# Changing a minibinder against an Allobaculum IS110 family transposase

The target is an IS110 family transposase from Allobaculum, possibly a single domain: MTIQIQKSVCAGLDVHKNNVYACVCCSVKDPKTNVDVLKLKSKKFRSNHTDLSEMCDWILEMTKKILKSQPHDPIDVYMESTGKYSTPVYNVCEEKKLIPHIVNPKHVRMITGQKTDQKDAAWIAELGINGLLRESYIPERRI

Starting binder: NPPTVEEFLDMAMESYKRNPTIGRNFIVKMARMSLEFEEEKLKEYEKIVEAGGSEEQKRHLENVKTILEFVKEAEAQ

The two are predicted to dock like this:
């Protein structure tokens, strides 16, 4: 029995002290070629709880807009650990019924050669939609 | 723990098998961003394999060569 893991949506987050850059990535079928293509949408949010809640709502709204009536699993949201700054983002994602994951930033840097900060959220989302991320859970002592 | 570069390329080739269009497009994008796919690195890997490479090293070289062909094909349109 073969179980194919197919993701039609995920999100990547680039978490900083004062801002979070979010990218929603959806796989939709191109009507011209009948093959899957990716659609990405990005937005910047402040790191306070109200704006993080808006970010999660935005992820849900953009997913609905792009996928329309297509059913999908709960949305996986990938972020690198940035110490104490990623924990509140993780918690708000759980509150909003998103599925947050901490990924290892060394893995991302090894492949890209640490080239760009501005593409990290989209890059993370593309890794996620392709099934190329491994979750790394490092307990935070200050929680 | 994060995958090694060799393990990551194995994962990327498996992703390509699951969805060739999305997987190939990602692989081309990744290769253009990475120093691992420069000609000097390819020659380095070829020398390692010629000197008696393991099966993992041989598979890695094959993956790098395949990915470089994807890049060439994408550039030729």
């Amino acid at each position: 029995m073969t179980i194919q893991i197919q993701k039609s949506v995920c999100a990547g987050l680039d978490v900083h002290k004062n801002n979070v850059y979010a990218c929603v990535c959806c796989s939709v079928k191109d009507p011209k070629t009948n093959v899957d293509v990716l659609k990405l949408k990005s937005k910047k949010f402040r790191s306070n709880h109200t704006d993080l809640s808006e970010m999660c709502d935005w992820i849900l709204e953009m997913t609905k807009k792009i996928l329309k009536s297509q059913p999908h699993d709960p949305i996986d949201v990938y972020m690198e650990s940035t110490g104490k700054y990623s924990t509140p983002v993780y918690n708000v994602c759980e509150e909003k019924k998103l599925i947050p994951h901490i990924v290892n930033p060394k893995h991302v840097r090894m492949i890209t050669g640490q080239k760009t900060d501005q593409k990290d959220a989209a890059w993370i989302a593309e890794l996620g939609i392709n099934g190329l991320l491994r979750e790394s859970y490092i307990p935070e002592r200050r929680i | 723990n994060p995958p090694t570069v060799e393990e990551f390329l194995d994962m990327a080739m498996e992703s390509y098998k699951r969805n060739p269009t999305i997987g190939r497009n990602f692989i081309v994008k990744m290769a253009r961003m990475s120093l691992e796919f420069e000609e000097e690195k390819l020659k380095e890997y070829e020398k390692i394999v010629e000197a008696g490479g393991s099966e993992e090293q041989k598979r890695h070289l094959e993956n790098v060569k395949t990915i470089l062909e994807f890049v060439k094909e994408a550039e030729a349109q």

Every structure and binding outcome here is computed rather than measured.

## Serine in place of Glu7, tyrosine in place of Phe8, tryptophan in place of Ala12

In binder helix 1, Glu7 forms a salt bridge with target Arg134, Phe8 touches His107, Ile111, Leu127 and Leu132, and Ala12 grazes Leu132. How does this mutant fare?

Result: Computed binding falls sharply, with no reliable placement on the target. Lost charge pairing or crowding may be responsible. The starting binder remains the reference, from which mutants are made and judged.

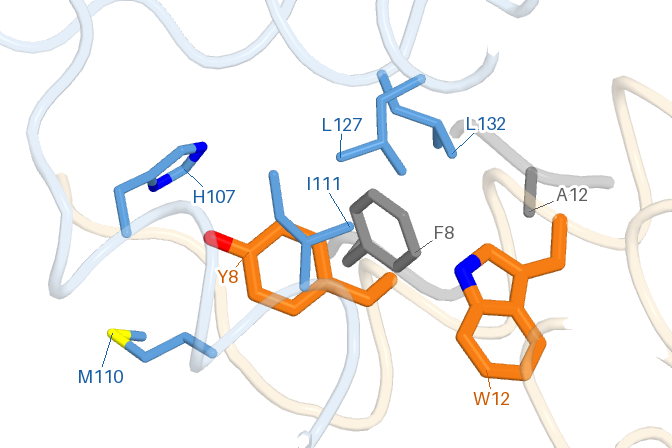
Tyrosine and tryptophan (new, orange) in place of Phe8 and Ala12 (old, gray), near target Ile111 and Leu132 (blue). Only one of the repeated predictions is pictured each time, with dashes for its possible hydrogen bonds; some don't hold up in repeat predictions, and the text doesn't count them.

## Alanine in place of Gly23, asparagine in place of Gln57, aspartate in place of Glu75

Gly23 in helix 2 brushes target Asn130, while the others, in helix 3, lack lasting contacts. Does binding shift?

Result: The mutant is predicted to bind more tightly and becomes the reference. Ala23 still brushes Asn130, and binder Met30 and Ser34 engage target Thr112. Alanine may steady the helix, though no change is isolated.

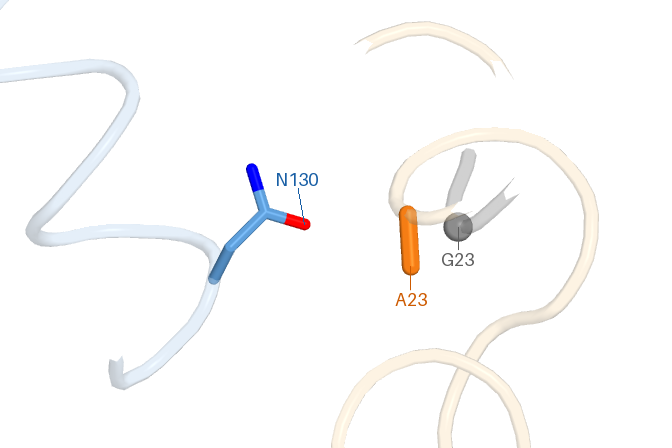
Alanine in place of Gly23, near target Asn130.

## Glycine in place of Ser15, lysine in place of Met33, asparagine in place of Ser34

Ser15 in helix 1 hydrogen-bonds to target Asn130. In helix 2, Met33 touches target Gln114 and Ser34 bonds to Thr112's backbone. What follows?

Result: Predicted binding is far weaker, with no convincing complex. Glycine may loosen the helix, and lysine adds a possibly unwelcome charge.

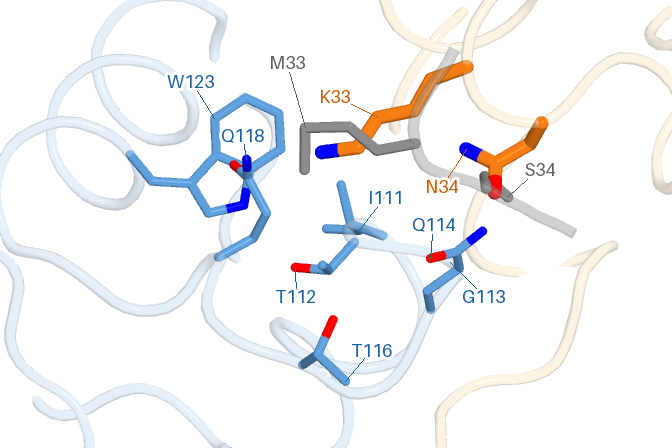
Lysine and asparagine in place of Met33 and Ser34, near target Thr112 and Gln114.

## Aspartate in place of both Glu36 and Glu56

Glu36 in helix 2 skims target Ile111 and Thr112; Glu56 in helix 3 has no steady partner. Does shortening them matter?

Result: Computed binding goes down. Asp36 loses touch, and binder Ser34 loses its bond to target Thr112, perhaps because aspartate supports helices poorly.

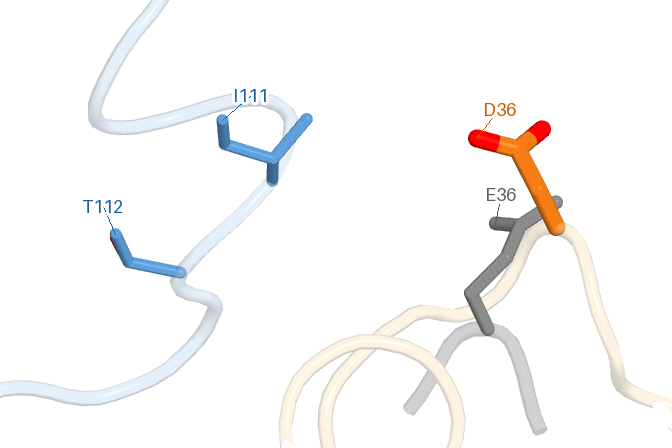
Aspartate in place of Glu36, near target Ile111 and Thr112.

## Glutamate in place of Met11, leucine in place of Met30

Met11 in helix 1 rests on target Leu132, and Met30 in helix 2 on Thr112 and Trp123. Which way does binding move?

Result: The mutant is predicted to bind more weakly. Leu30 keeps both partners, while Glu11 trades Leu132 for a salt bridge with target Arg134, which may not repay the lost nonpolar packing.

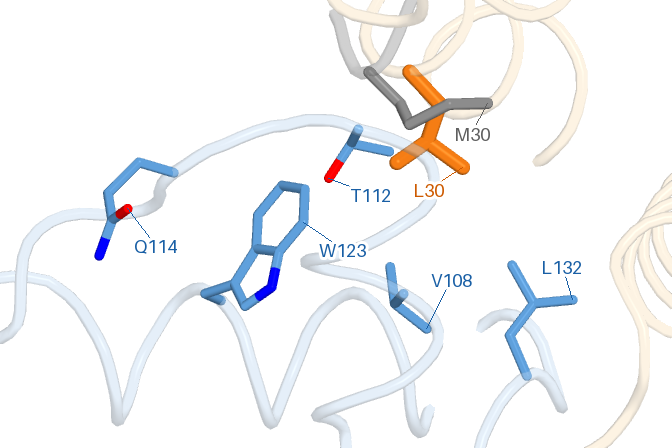
Leucine in place of Met30, near target Thr112 and Trp123.

## Isoleucine in place of Phe8, glutamine in place of Met33

Phe8 lies against target Val108, Ile111, Thr112 and Leu132, and Met33 against Gln114. What is the effect?

Result: Computed binding drops. Ile8 reaches only target Met110 and Ile111, and Gln33 makes glancing contacts. Isoleucine probably fills the ring's space poorly.

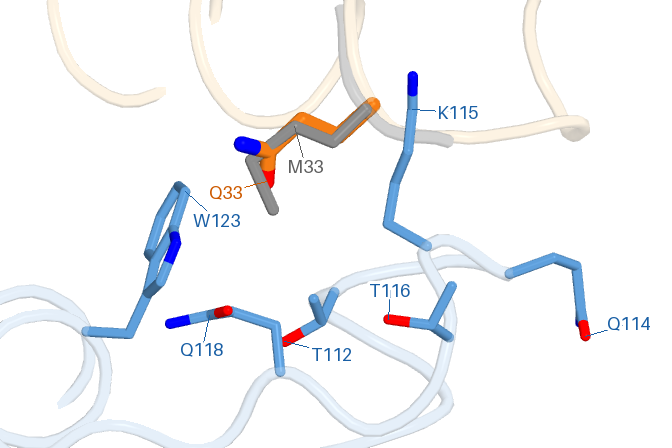
Glutamine in place of Met33, near target Gln114 and Trp123.

## Aspartate in place of Arg18, tyrosine in place of Met33

Arg18, ending helix 1, touches target Gln4 and bonds to Asn130's backbone; Met33 meets target Gln114. What happens?

Result: Much weaker binding is predicted, without a dependable pose. Aspartate likely cannot replace arginine's long reach as a hydrogen-bond donor.

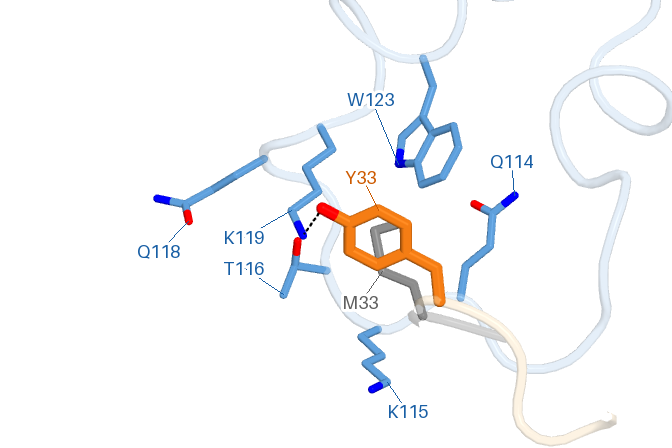
Tyrosine in place of Met33, near target Gln114 and Trp123.

## Leucine in place of Ala12, alanine in place of Ser15, aspartate in place of Glu56

Ala12 grazes target Leu132, Ser15 bonds to target Asn130, and Glu56 lacks a partner. How does the mutant compare?

Result: Computed binding is about level, so the reference stays. Leu12 settles against Leu132 and Ala15 against Asn130, possibly offsetting the lost hydrogen bonds.

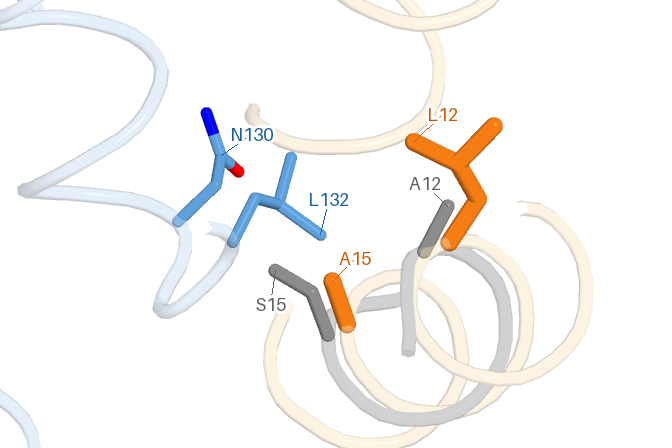
Leucine and alanine in place of Ala12 and Ser15, near target Leu132 and Asn130.

## Glutamate in place of Ala12, histidine in place of Leu35

Ala12 just reaches target Leu132, and Leu35 in helix 2 skims target Thr112 and Gly113. Do polar replacements suit?

Result: Computed binding goes down steeply, leaving no trustworthy pose. A charge beside nonpolar Leu132 may be costly.

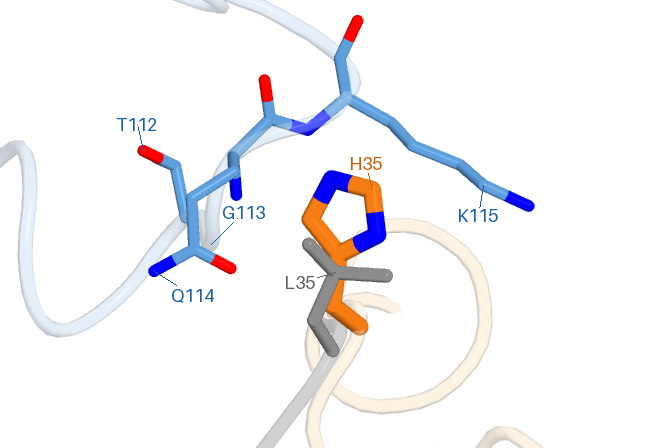
Histidine in place of Leu35, near target Thr112 and Gly113.

## Histidine in place of Pro3, aspartate in place of Met30, arginine in place of Glu36

Pro3, in the opening loop, contacts target His107 and Arg134. Met30 touches target Thr112 and Trp123, and Glu36 brushes Ile111 and Thr112. What is expected?

Result: The mutant is predicted to bind far more weakly and cannot be placed reliably. Burying aspartate against Trp123 is one plausible cause.

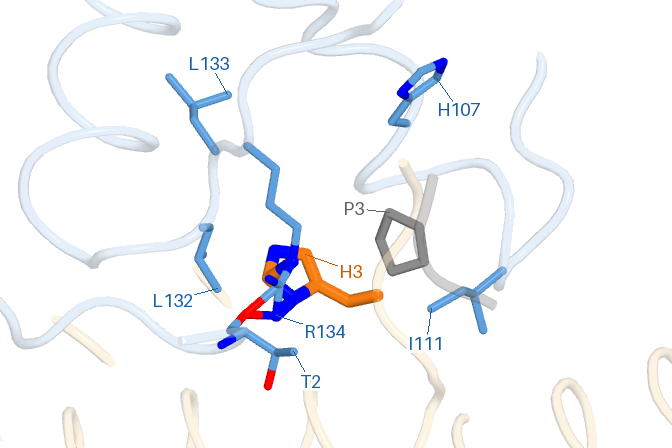
Histidine in place of Pro3, near target His107 and Arg134.

## Lysine in place of Arg18, leucine in place of Phe26

Arg18 contacts target Gln4 and Asn130. Phe26 in helix 2 spans target Trp123, Glu126, Leu127, Asn130 and Leu132. How do these replacements do?

Result: Computed binding plunges, and the pose is uncertain. Positive charge and nonpolar character survive, so side-chain shape probably matters at one or both positions.

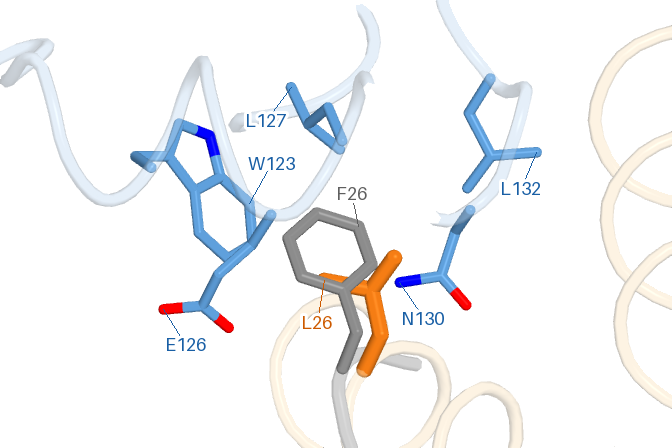
Leucine in place of Phe26, near target Trp123, Leu127 and Leu132.

## Aspartate in place of Glu7, proline in place of Glu38

Glu7 pairs with target Arg134; Glu38 in helix 2 has no lasting contact. Where does binding go?

Result: Predicted binding weakens greatly, with no credible complex. Proline may break the helix, and aspartate may fall short of Arg134.

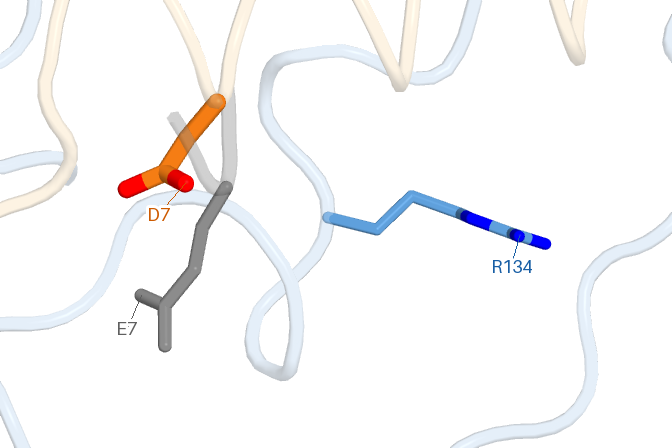
Aspartate in place of Glu7, near target Arg134.

## Leucine in place of Ala12, phenylalanine in place of Glu38

Ala12 brushes target Leu132, and Glu38 has no steady partner. What does nonpolar bulk do?

Result: Computed binding goes up, making this the reference. Leu12 presses on Leu132, plausibly extending the nonpolar interface. Phe38 finds no steady partner, though neighboring binder Phe37 gains contact with target Ile111, so either change could contribute.

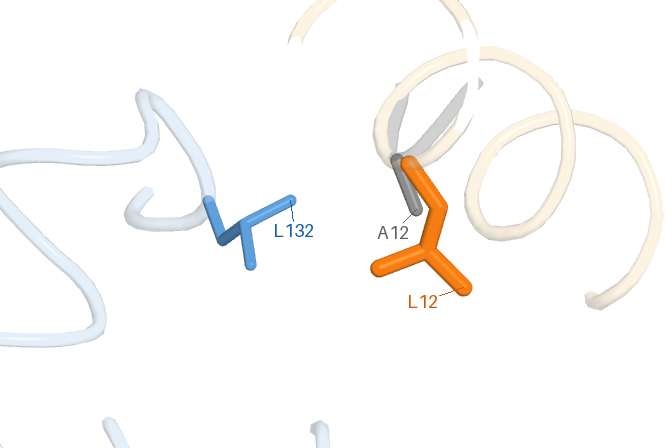
Leucine in place of Ala12, near target Leu132.

## Glutamate in place of Met33, glycine in place of Phe37

In helix 2, Met33 touches target Gln114 and Trp123, and Phe37 covers target Ile111 and Thr112. How does binding respond?

Result: Weaker binding is predicted. Glu33 only grazes Gln114 and Gly37 loses contact, suggesting that nonpolar cover matters here.

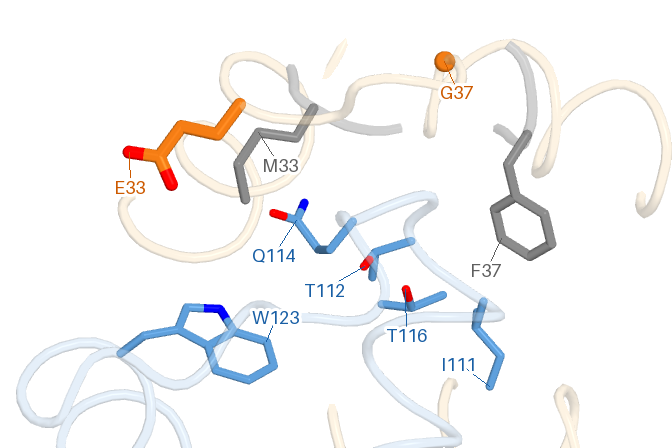
Glutamate and glycine in place of Met33 and Phe37, near target Trp123 and Ile111.

## Alanine in place of Ser15, tyrosine in place of Phe37

Ser15 hydrogen-bonds to target Asn130, and Phe37 rests on target Ile111 and Thr112. What comes of removing one hydroxyl and adding another?

Result: This mutant is predicted to bind more tightly and becomes the reference. Ala15 sits against Asn130, Tyr37 against Ile111, and binder Phe8 regains target His107 and Leu132. Alanine's helix preference may help, but the two effects cannot be separated.

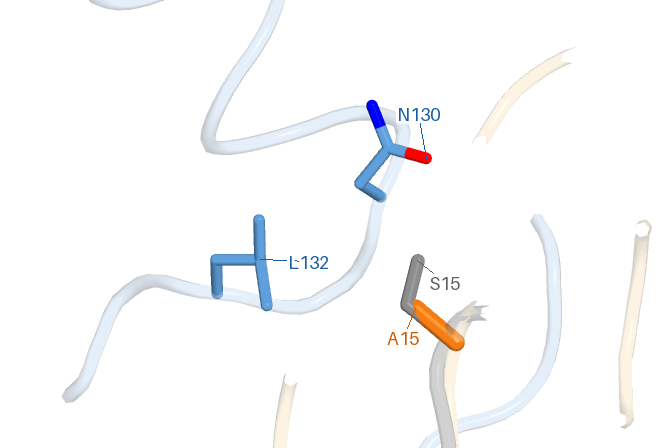
Alanine in place of Ser15, near target Asn130 and Leu132.

## Valine in place of Phe8, leucine in place of Phe26

Phe8 touches target His107, Val108, Ile111 and Leu132; Phe26 touches target Trp123, Glu126, Leu127 and Leu132. How do smaller side chains compare?

Result: Computed binding falls a long way. Val8 keeps only His107 and Ile111, while Leu26 swaps Glu126 for target Asn130. Losing both rings probably leaves the interface underfilled.

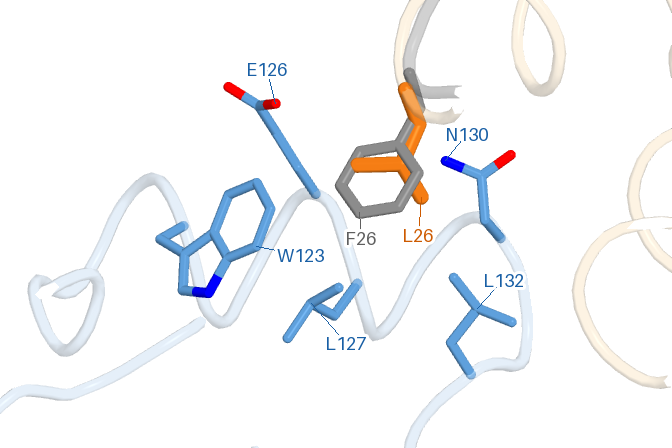
Leucine in place of Phe26, near target Trp123, Leu127 and Leu132.

## Leucine in place of Pro3, methionine in place of Phe8, tryptophan in place of Ser34

Pro3 meets target His107 and Arg134, Phe8 the patch around target Ile111, and Ser34 both Ile111 and Thr112. What is the outcome?

Result: Far weaker binding is predicted. Leu3 keeps its partners, Met8 retains only Ile111, and Trp34 lies on target Thr112 and Gln114. Lost ring packing or tryptophan's bulk could explain it.

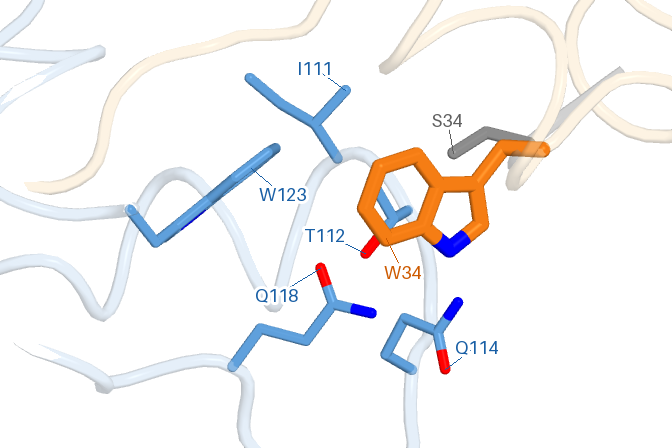
Tryptophan in place of Ser34, near target Thr112 and Gln114.

## Tyrosine in place of Arg18, asparagine in place of Lys29

Arg18 contacts target Gln4 and Asn130. Lys29 in helix 2 lies on target Trp123 and pairs with Glu126. What do neutral replacements bring?

Result: Computed binding drops heavily, with no reliable pose. Losing the salt bridge or arginine's hydrogen bond may be the cause.

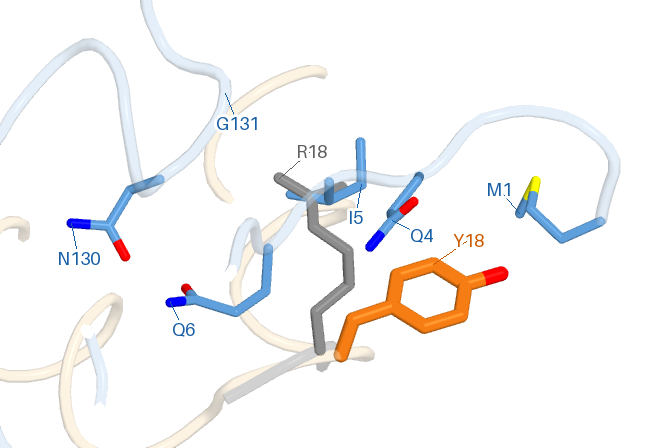
Tyrosine in place of Arg18, near target Gln4 and Asn130.

## The final reference and what the target wants

The best design, predicted to bind far more tightly than the start: NPPTVEEFLDMLMEAYKRNPTIARNFIVKMARMSLEYFEEKLKEYEKIVEAGGSEENKRHLENVKTILEFVKEADAQ

It carries forward Leu12, Ala15, Ala23, Tyr37, Phe38, Asn57 and Asp75.

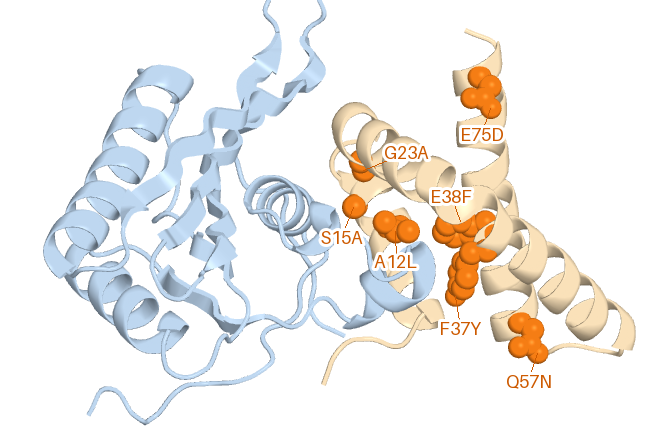
The final complex, with the target pale blue, the binder pale orange and changed side chains as orange spheres.

Because changes came in groups, each position's role is an inference. The predictions favor a nonpolar core, with binder Phe8 against target Val108 and Ile111, Phe26 against Trp123 and Leu127, and both joining binder Met11 and Leu12 around target Leu132. They also favor binder Met30 and Met33 on target Trp123, aromatic residues at binder positions 37 and 38 beside target Ile111, and small side chains at 15, 23 and 34.

Around that core, they favor long charged side chains: binder Glu7 for target Arg134, Lys29 for Glu126, and Arg18 for Asn130's backbone. They disfavor replacing either core phenylalanine, putting charges at binder positions 11, 12, 30 or 33, and introducing glycine or proline into the contacting helices.